One methionine stands out at this site. It sits in a helix near the C-terminus of the target, a bacterial CENP-V/GFA domain-containing protein, and the starting minibinder meets it with side chains from two different helices. All structures here are computed, as are the effects on binding, and none has been checked by experiment.

Target sequence: MKPSILPMTGKCRCGEVRFQITQSPLMTAACHCTGCQRMSGSAYSLTAMIPVDGFYVIEGDTVVGGLRGPQLHHNFCPSCMTWMFTRIEGVHTFVNVRPTLLEDANWFSPFIETMTVEKLDWATTPAKHSFQGFPAMDEMPDLIAEYAASS

Starting binder: NLDEEVIALAEKLLEKDENGDPKKRRLIIDIFIMFMIMSDDFDEEDFPEEVKEFIRKFRERLKQ

That methionine is the target's M137, part of a hydrophobic surface with F134, M140, P141 and I144. Nearby lie the target's I88 and F94, on strands, and a loop running through G90, V91, H92 and T93. The binder has three helices, and the second lies across these features. Each step makes one or more substitutions in the incumbent, the best design so far, and is judged against it.

## Step 1: M34P

M34P is predicted to destabilize the complex. The binder's M34, in helix 2, rests against the target's I88 and F94, and the proline variant cannot be placed reliably on the target. Proline lacks both methionine's reach and the backbone NH that a helix needs, so it probably harms the contact and the helix together.

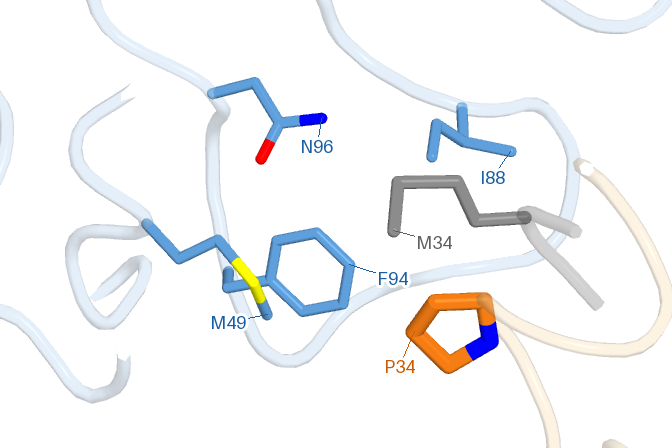
M34P near the target's M49, I88, F94 and N96, with the old side chain in gray, the new one in orange and target residues in blue. Throughout, dashed lines are the polar contacts of just the one model drawn; the text follows the consensus of the predictions, so the two can differ.

## Step 2: L14Y+F42W

With L14Y+F42W, predicted stability is essentially unchanged. In the incumbent, L14 on helix 1 touches the target's M137, and F42, in the loop after helix 2, touches the target's F134. Both replacements are bulkier, but the variant's position is too uncertain to say what they contact. The starting design stays.

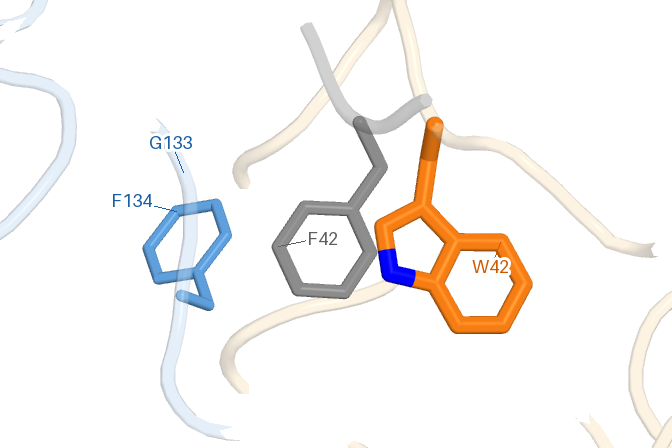
F42W beside the target's G133 and F134.

## Step 3: I28L+F54I

I28L+F54I is predicted to stabilize the complex. On helix 2, the binder's I28 lies against the target's M137 and P141, whereas leucine lies against M140 and P141. The binder's L27 and I31 both lose contact with the target's I144. Position 54, on helix 3, has no consistent contact with the target before or after.

Leucine branches farther from the backbone and suits a helix better, which may help it settle here, but I54 could equally act through the binder's core. Both substitutions are carried forward.

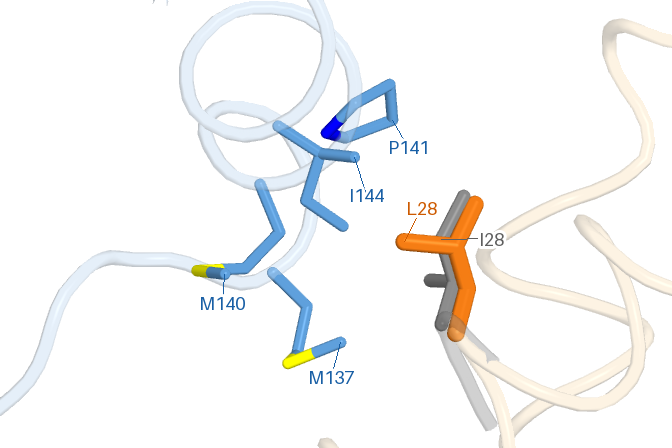
I28L among the target's M137, M140, P141 and I144.

## Step 4: L28D+I31W+F35Y

The combination L28D+I31W+F35Y is expected to destabilize the complex. These binder positions form a stripe along helix 2: L28 meets the target's M140 and P141, I31 meets M49, F94, M137 and M140, and F35 meets F134, P135, M137 and M140. No dependable binding geometry emerges for the variant. A charge on this oily surface or a tryptophan in a crowded spot could be costly, though the three effects cannot be separated.

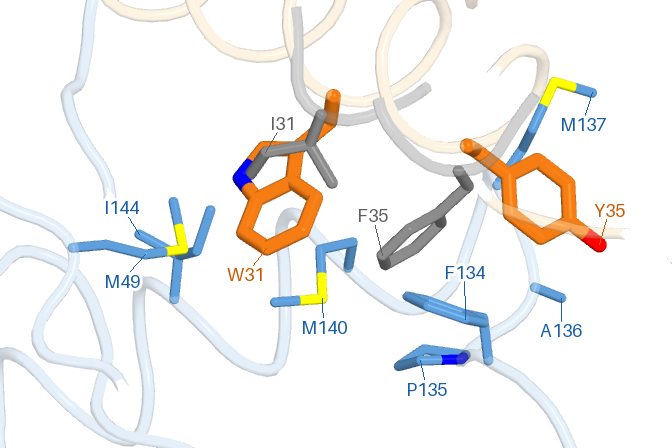
I31W and F35Y with the target's M49, F134, P135, A136, M137, M140 and I144.

## Step 5: D30Q+F32I

A large destabilization is predicted for D30Q+F32I. The binder's D30 sits against the target's V91 and T93, hydrogen bonding to the backbone of H92 and T93 and to the T93 side chain. The binder's F32 covers the target's M137. The variant has no well-defined placement, and with a polar and a hydrophobic contact altered together, this step alone cannot assign the loss.

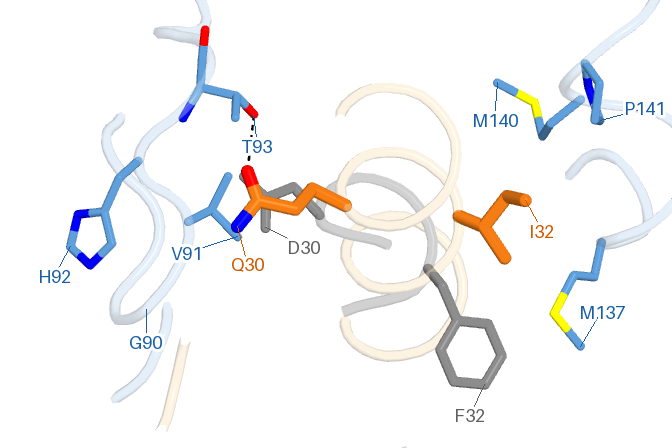
D30Q and F32I with the target's G90 to T93, M137, M140 and P141.

## Step 6: R59Q

R59Q leaves the predicted stability about where it was. Neither arginine nor glutamine at this helix 3 position engages the target, so the lost charge seems to matter little. The incumbent keeps R59.

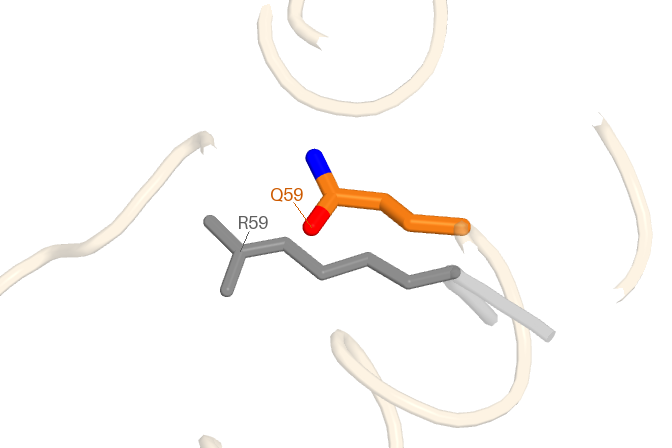
R59Q, with no target residue close enough to draw.

## Step 7: M38L+F58Y

No appreciable change is predicted for M38L+F58Y. Late in helix 2, the binder's M38 touches the target's L72, and leucine keeps that contact while adding F134. Position 58, on helix 3, makes no lasting target contact with either ring. The added contact brings no net benefit in this pair, and neither substitution is kept.

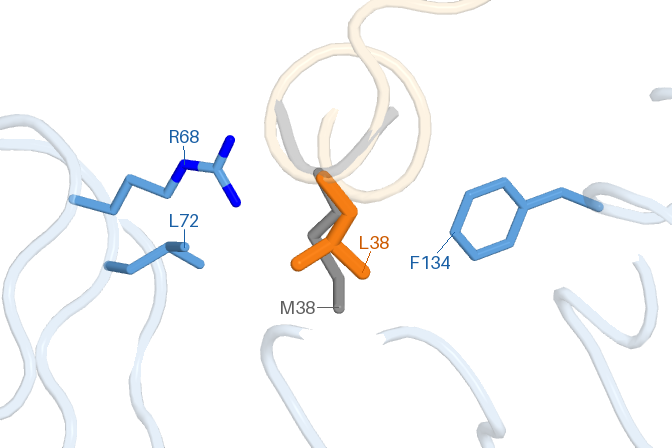
M38L near the target's R68, L72 and F134.

## Step 8: F32I

On its own, F32I is predicted to stabilize the complex greatly, and it joins the incumbent. Both side chains touch the target's M137, so the visible changes are in the surroundings. The binder's L13 now reaches the target's M137 and D138, and its L27 regains I144. Meanwhile the binder's L28 loses the target's M140, and its I31 loses M49 and F94.

A plausible reading is that the smaller side chain lets helix 1 close in around the target's methionine. The result also points to D30Q as the damaging half of step 5.

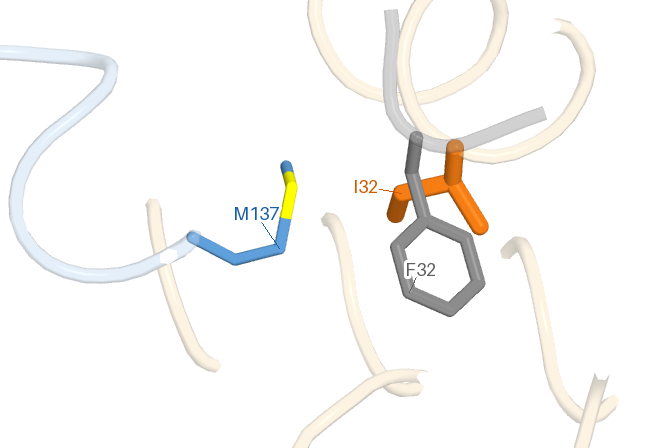
F32I beside the target's M137.

## Step 9: L13Y+P48L

L13Y+P48L is predicted to destabilize the complex severely. The binder's L13 touches the target's M137 and D138, while its P48, in the loop before helix 3, lies along F134, P135 and A136. The variant's placement is unreliable. Tyrosine may be too large for its spot, or the loop may need proline's rigidity, and either could account for the result.

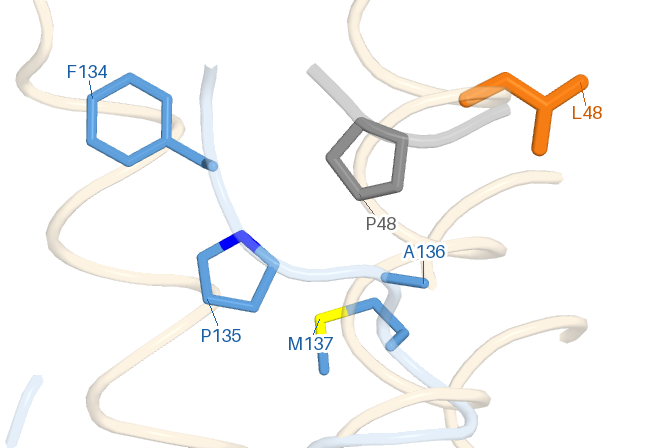
P48L laid onto the earlier design's pose, with the target's F134, P135, A136 and M137.

## Step 10: M34I

For M34I, the prediction is a much less stable complex. Isoleucine retains methionine's contacts with the target's I88 and F94 and even adds V91. Elsewhere, the binder's P48 loses the target's F134, and its F58 loses Q71.

The local contacts do not explain so large a drop. Taken with M34P, it suggests that this spot needs a long, flexible side chain, and that bulk close to the backbone shifts how helix 2 sits.

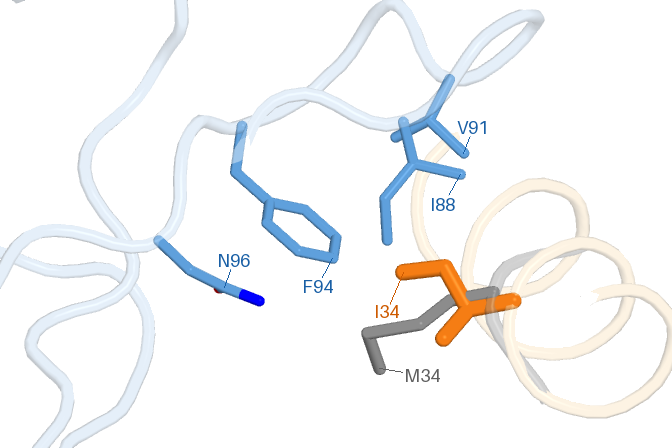
M34I among the target's I88, V91, F94 and N96.

## Step 11: I32L+D40E+D46E

Together, I32L+D40E+D46E are expected to destabilize the complex strongly. The binder's L32 still touches the target's M137, and E40 only grazes R68 and G69, much as D40 grazed R68. The binder's loop changes more. D46 rests on the target's M115, near the like-charged E118, and forms a backbone-to-backbone hydrogen bond with F134. E46 instead touches G133 and hydrogen bonds to its backbone.

The binder's P48 also loses the target's F134 and P135, and its L13 loses D138, although L28 and I31 recover M140 and F94, respectively. A displaced loop is a reasonable suspect, but no substitution is isolated.

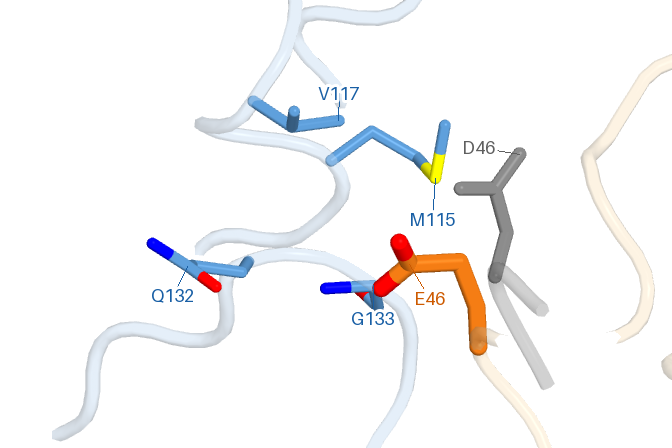
D46E near the target's M115, V117, Q132 and G133.

## Step 12: F35M

F35M is predicted to make the complex less stable. The binder's F35 bridges the target's F134 and M137, while methionine holds only M137. The binder's F58 also loses the target's Q71. The likely lesson is that a broad aromatic ring spans these neighbors better than a thin chain does.

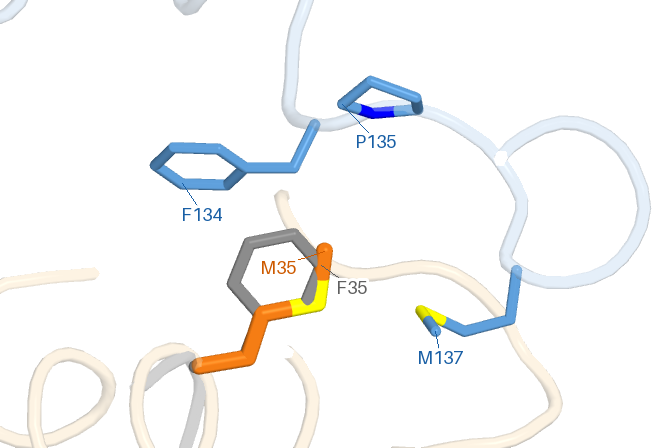
F35M with the target's F134, P135 and M137.

## Step 13: K12R+L13T+F35Y

The set K12R+L13T+F35Y is predicted to stabilize the complex, and all three are carried forward. The binder's Y35 keeps the ring contacts with the target's F134 and M137 and adds a hydrogen bond to the backbone of P135. On helix 1, T13 touches the target's P141 where leucine touched M137 and D138, and position 12 stays out of the interface. The binder's L28 regains the target's M140, while its P48 loses P135 and its V51 loses M137.

The new hydrogen bond is an attractive explanation, but T13 or R12 may contribute. Tyrosine can evidently be accommodated here, which shifts suspicion in step 4 toward L28D and I31W.

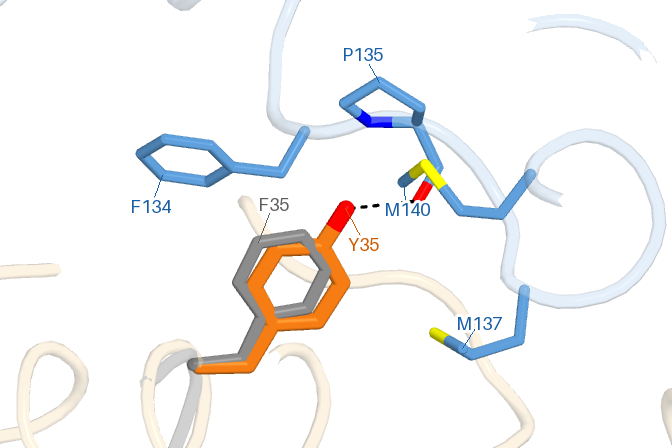
F35Y with the target's F134, P135, M137 and M140.

## Step 14: R59Q

In this newer background, R59Q again has a neutral predicted effect. Binder position 59 remains clear of the target with either side chain, and arginine stays.

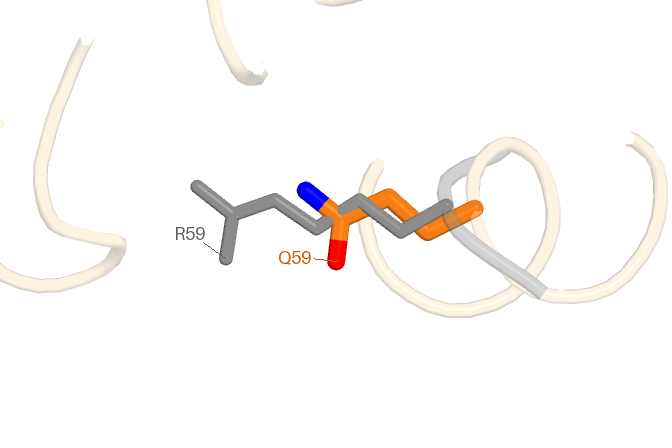
R59Q, with no target residue near enough to be shown.

## Step 15: D30S

D30S is predicted to destabilize the complex sharply. It removes the binder carboxylate that hydrogen bonds to the target's H92 and T93, and the variant no longer adopts a clear position. Serine is shorter than aspartate, the glutamine of step 5 is longer, and both are neutral. The target's loop therefore seems to want a negative group at just this reach, able to accept several hydrogen bonds at once.

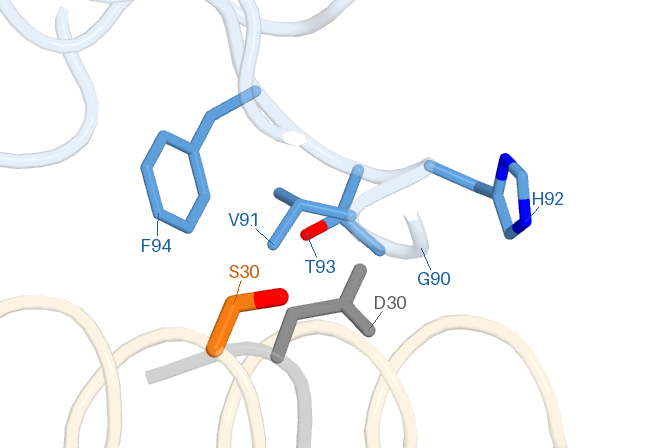
D30S laid onto the earlier design's pose, with the target's G90, V91, H92, T93 and F94.

## Step 16: V6L+L62A

Destabilization is the predicted result of V6L+L62A. Position 6, on helix 1, is away from the target with either residue. On helix 3, alanine gives up L62's faint contact with the target's Q71, while the binder's L28 picks up M137. These small interface changes explain little, and altered packing between the binder's own helices may be responsible.

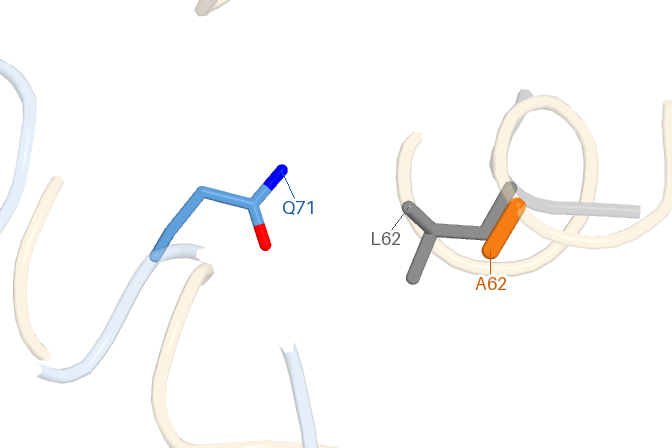
L62A near the target's Q71.

## Step 17: L9A

L9A brings a large predicted destabilization of the complex. The binder's L9 only brushes the target's M137, yet the alanine variant cannot be positioned with any certainty. So light a contact hardly accounts for that. The leucine may instead brace helix 1 against the rest of the binder, supporting the side chains around the target's methionine.

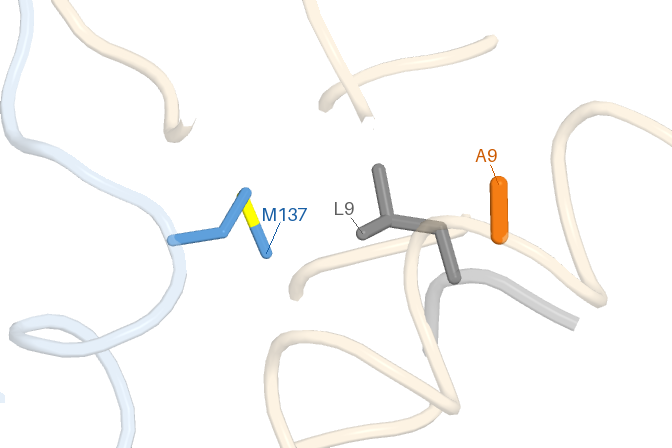
L9A laid onto the earlier design's pose, with the target's M137.

## Step 18: V6L+I33V+E49P

V6L+I33V+E49P is expected to destabilize the complex. The binder's V33 touches the target's G90 and V91, as isoleucine did, and positions 6 and 49 make no persistent target contact. However, the binder's E50 loses its hydrogen bond to the backbone of the target's D138. Proline next door may reshape the start of helix 3, though V6L, shared with step 16, and the smaller V33 remain candidates.

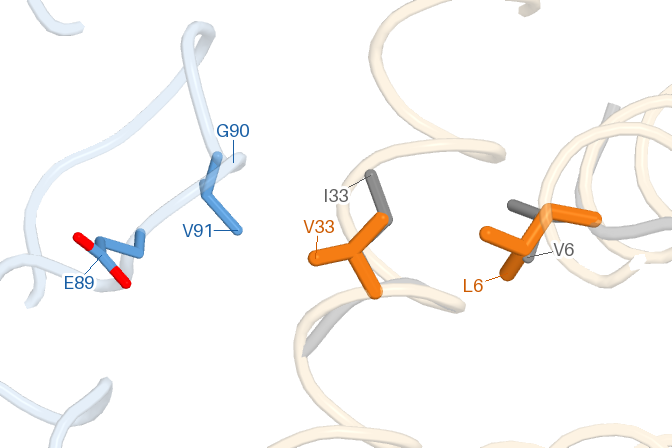
I33V and V6L, with the target's E89, G90 and V91.

## The resulting design

The best design is the incumbent from step 13, which differs from the start by K12R+L13T+I28L+F32I+F35Y+F54I. Its modeled interface is well defined, and the complex is predicted to be far more stable than the starting one.

Final binder: NLDEEVIALAERTLEKDENGDPKKRRLLIDIIIMYMIMSDDFDEEDFPEEVKEIIRKFRERLKQ

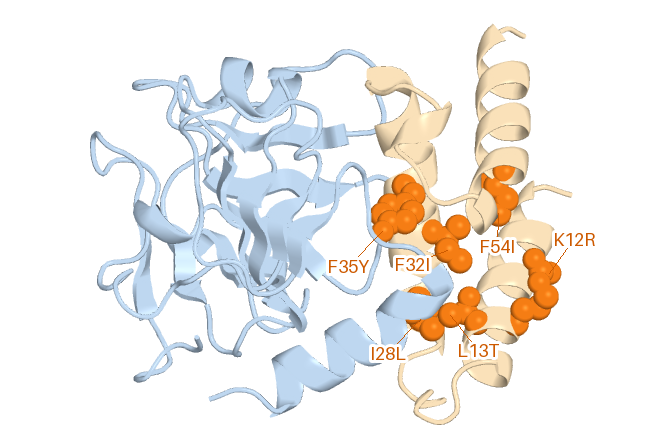
The whole final complex, with the target in pale blue, the binder in pale orange and the side chains that differ from the start as orange spheres.

## What this target wants

The predictions favor a hydrophobic helix with one precisely placed acid. That acid is the binder's D30, which hydrogen bonds to the target's H92 and T93. One turn along, flexible methionine is preferred at binder position 34, against the target's I88 and F94.

Around the target's M137, M140 and P141, the favored binder side chains are medium-sized and aliphatic: L28, I31 and I32, with isoleucine in place of phenylalanine at 32 the clearest single gain. Position 35 does best with an aromatic ring spanning the target's F134 and M137, and tyrosine there can also hydrogen bond to the P135 backbone.

The predictions argue against replacing the binder's D30 with a neutral residue, putting proline or isoleucine at 34, giving up the ring at 35, or trimming L9. With less certainty, since these substitutions came in groups, they also discourage a charge at 28, a large ring at 13 or 31, and changes to D46 and P48, which hold the binder's loop along the target's F134 to A136.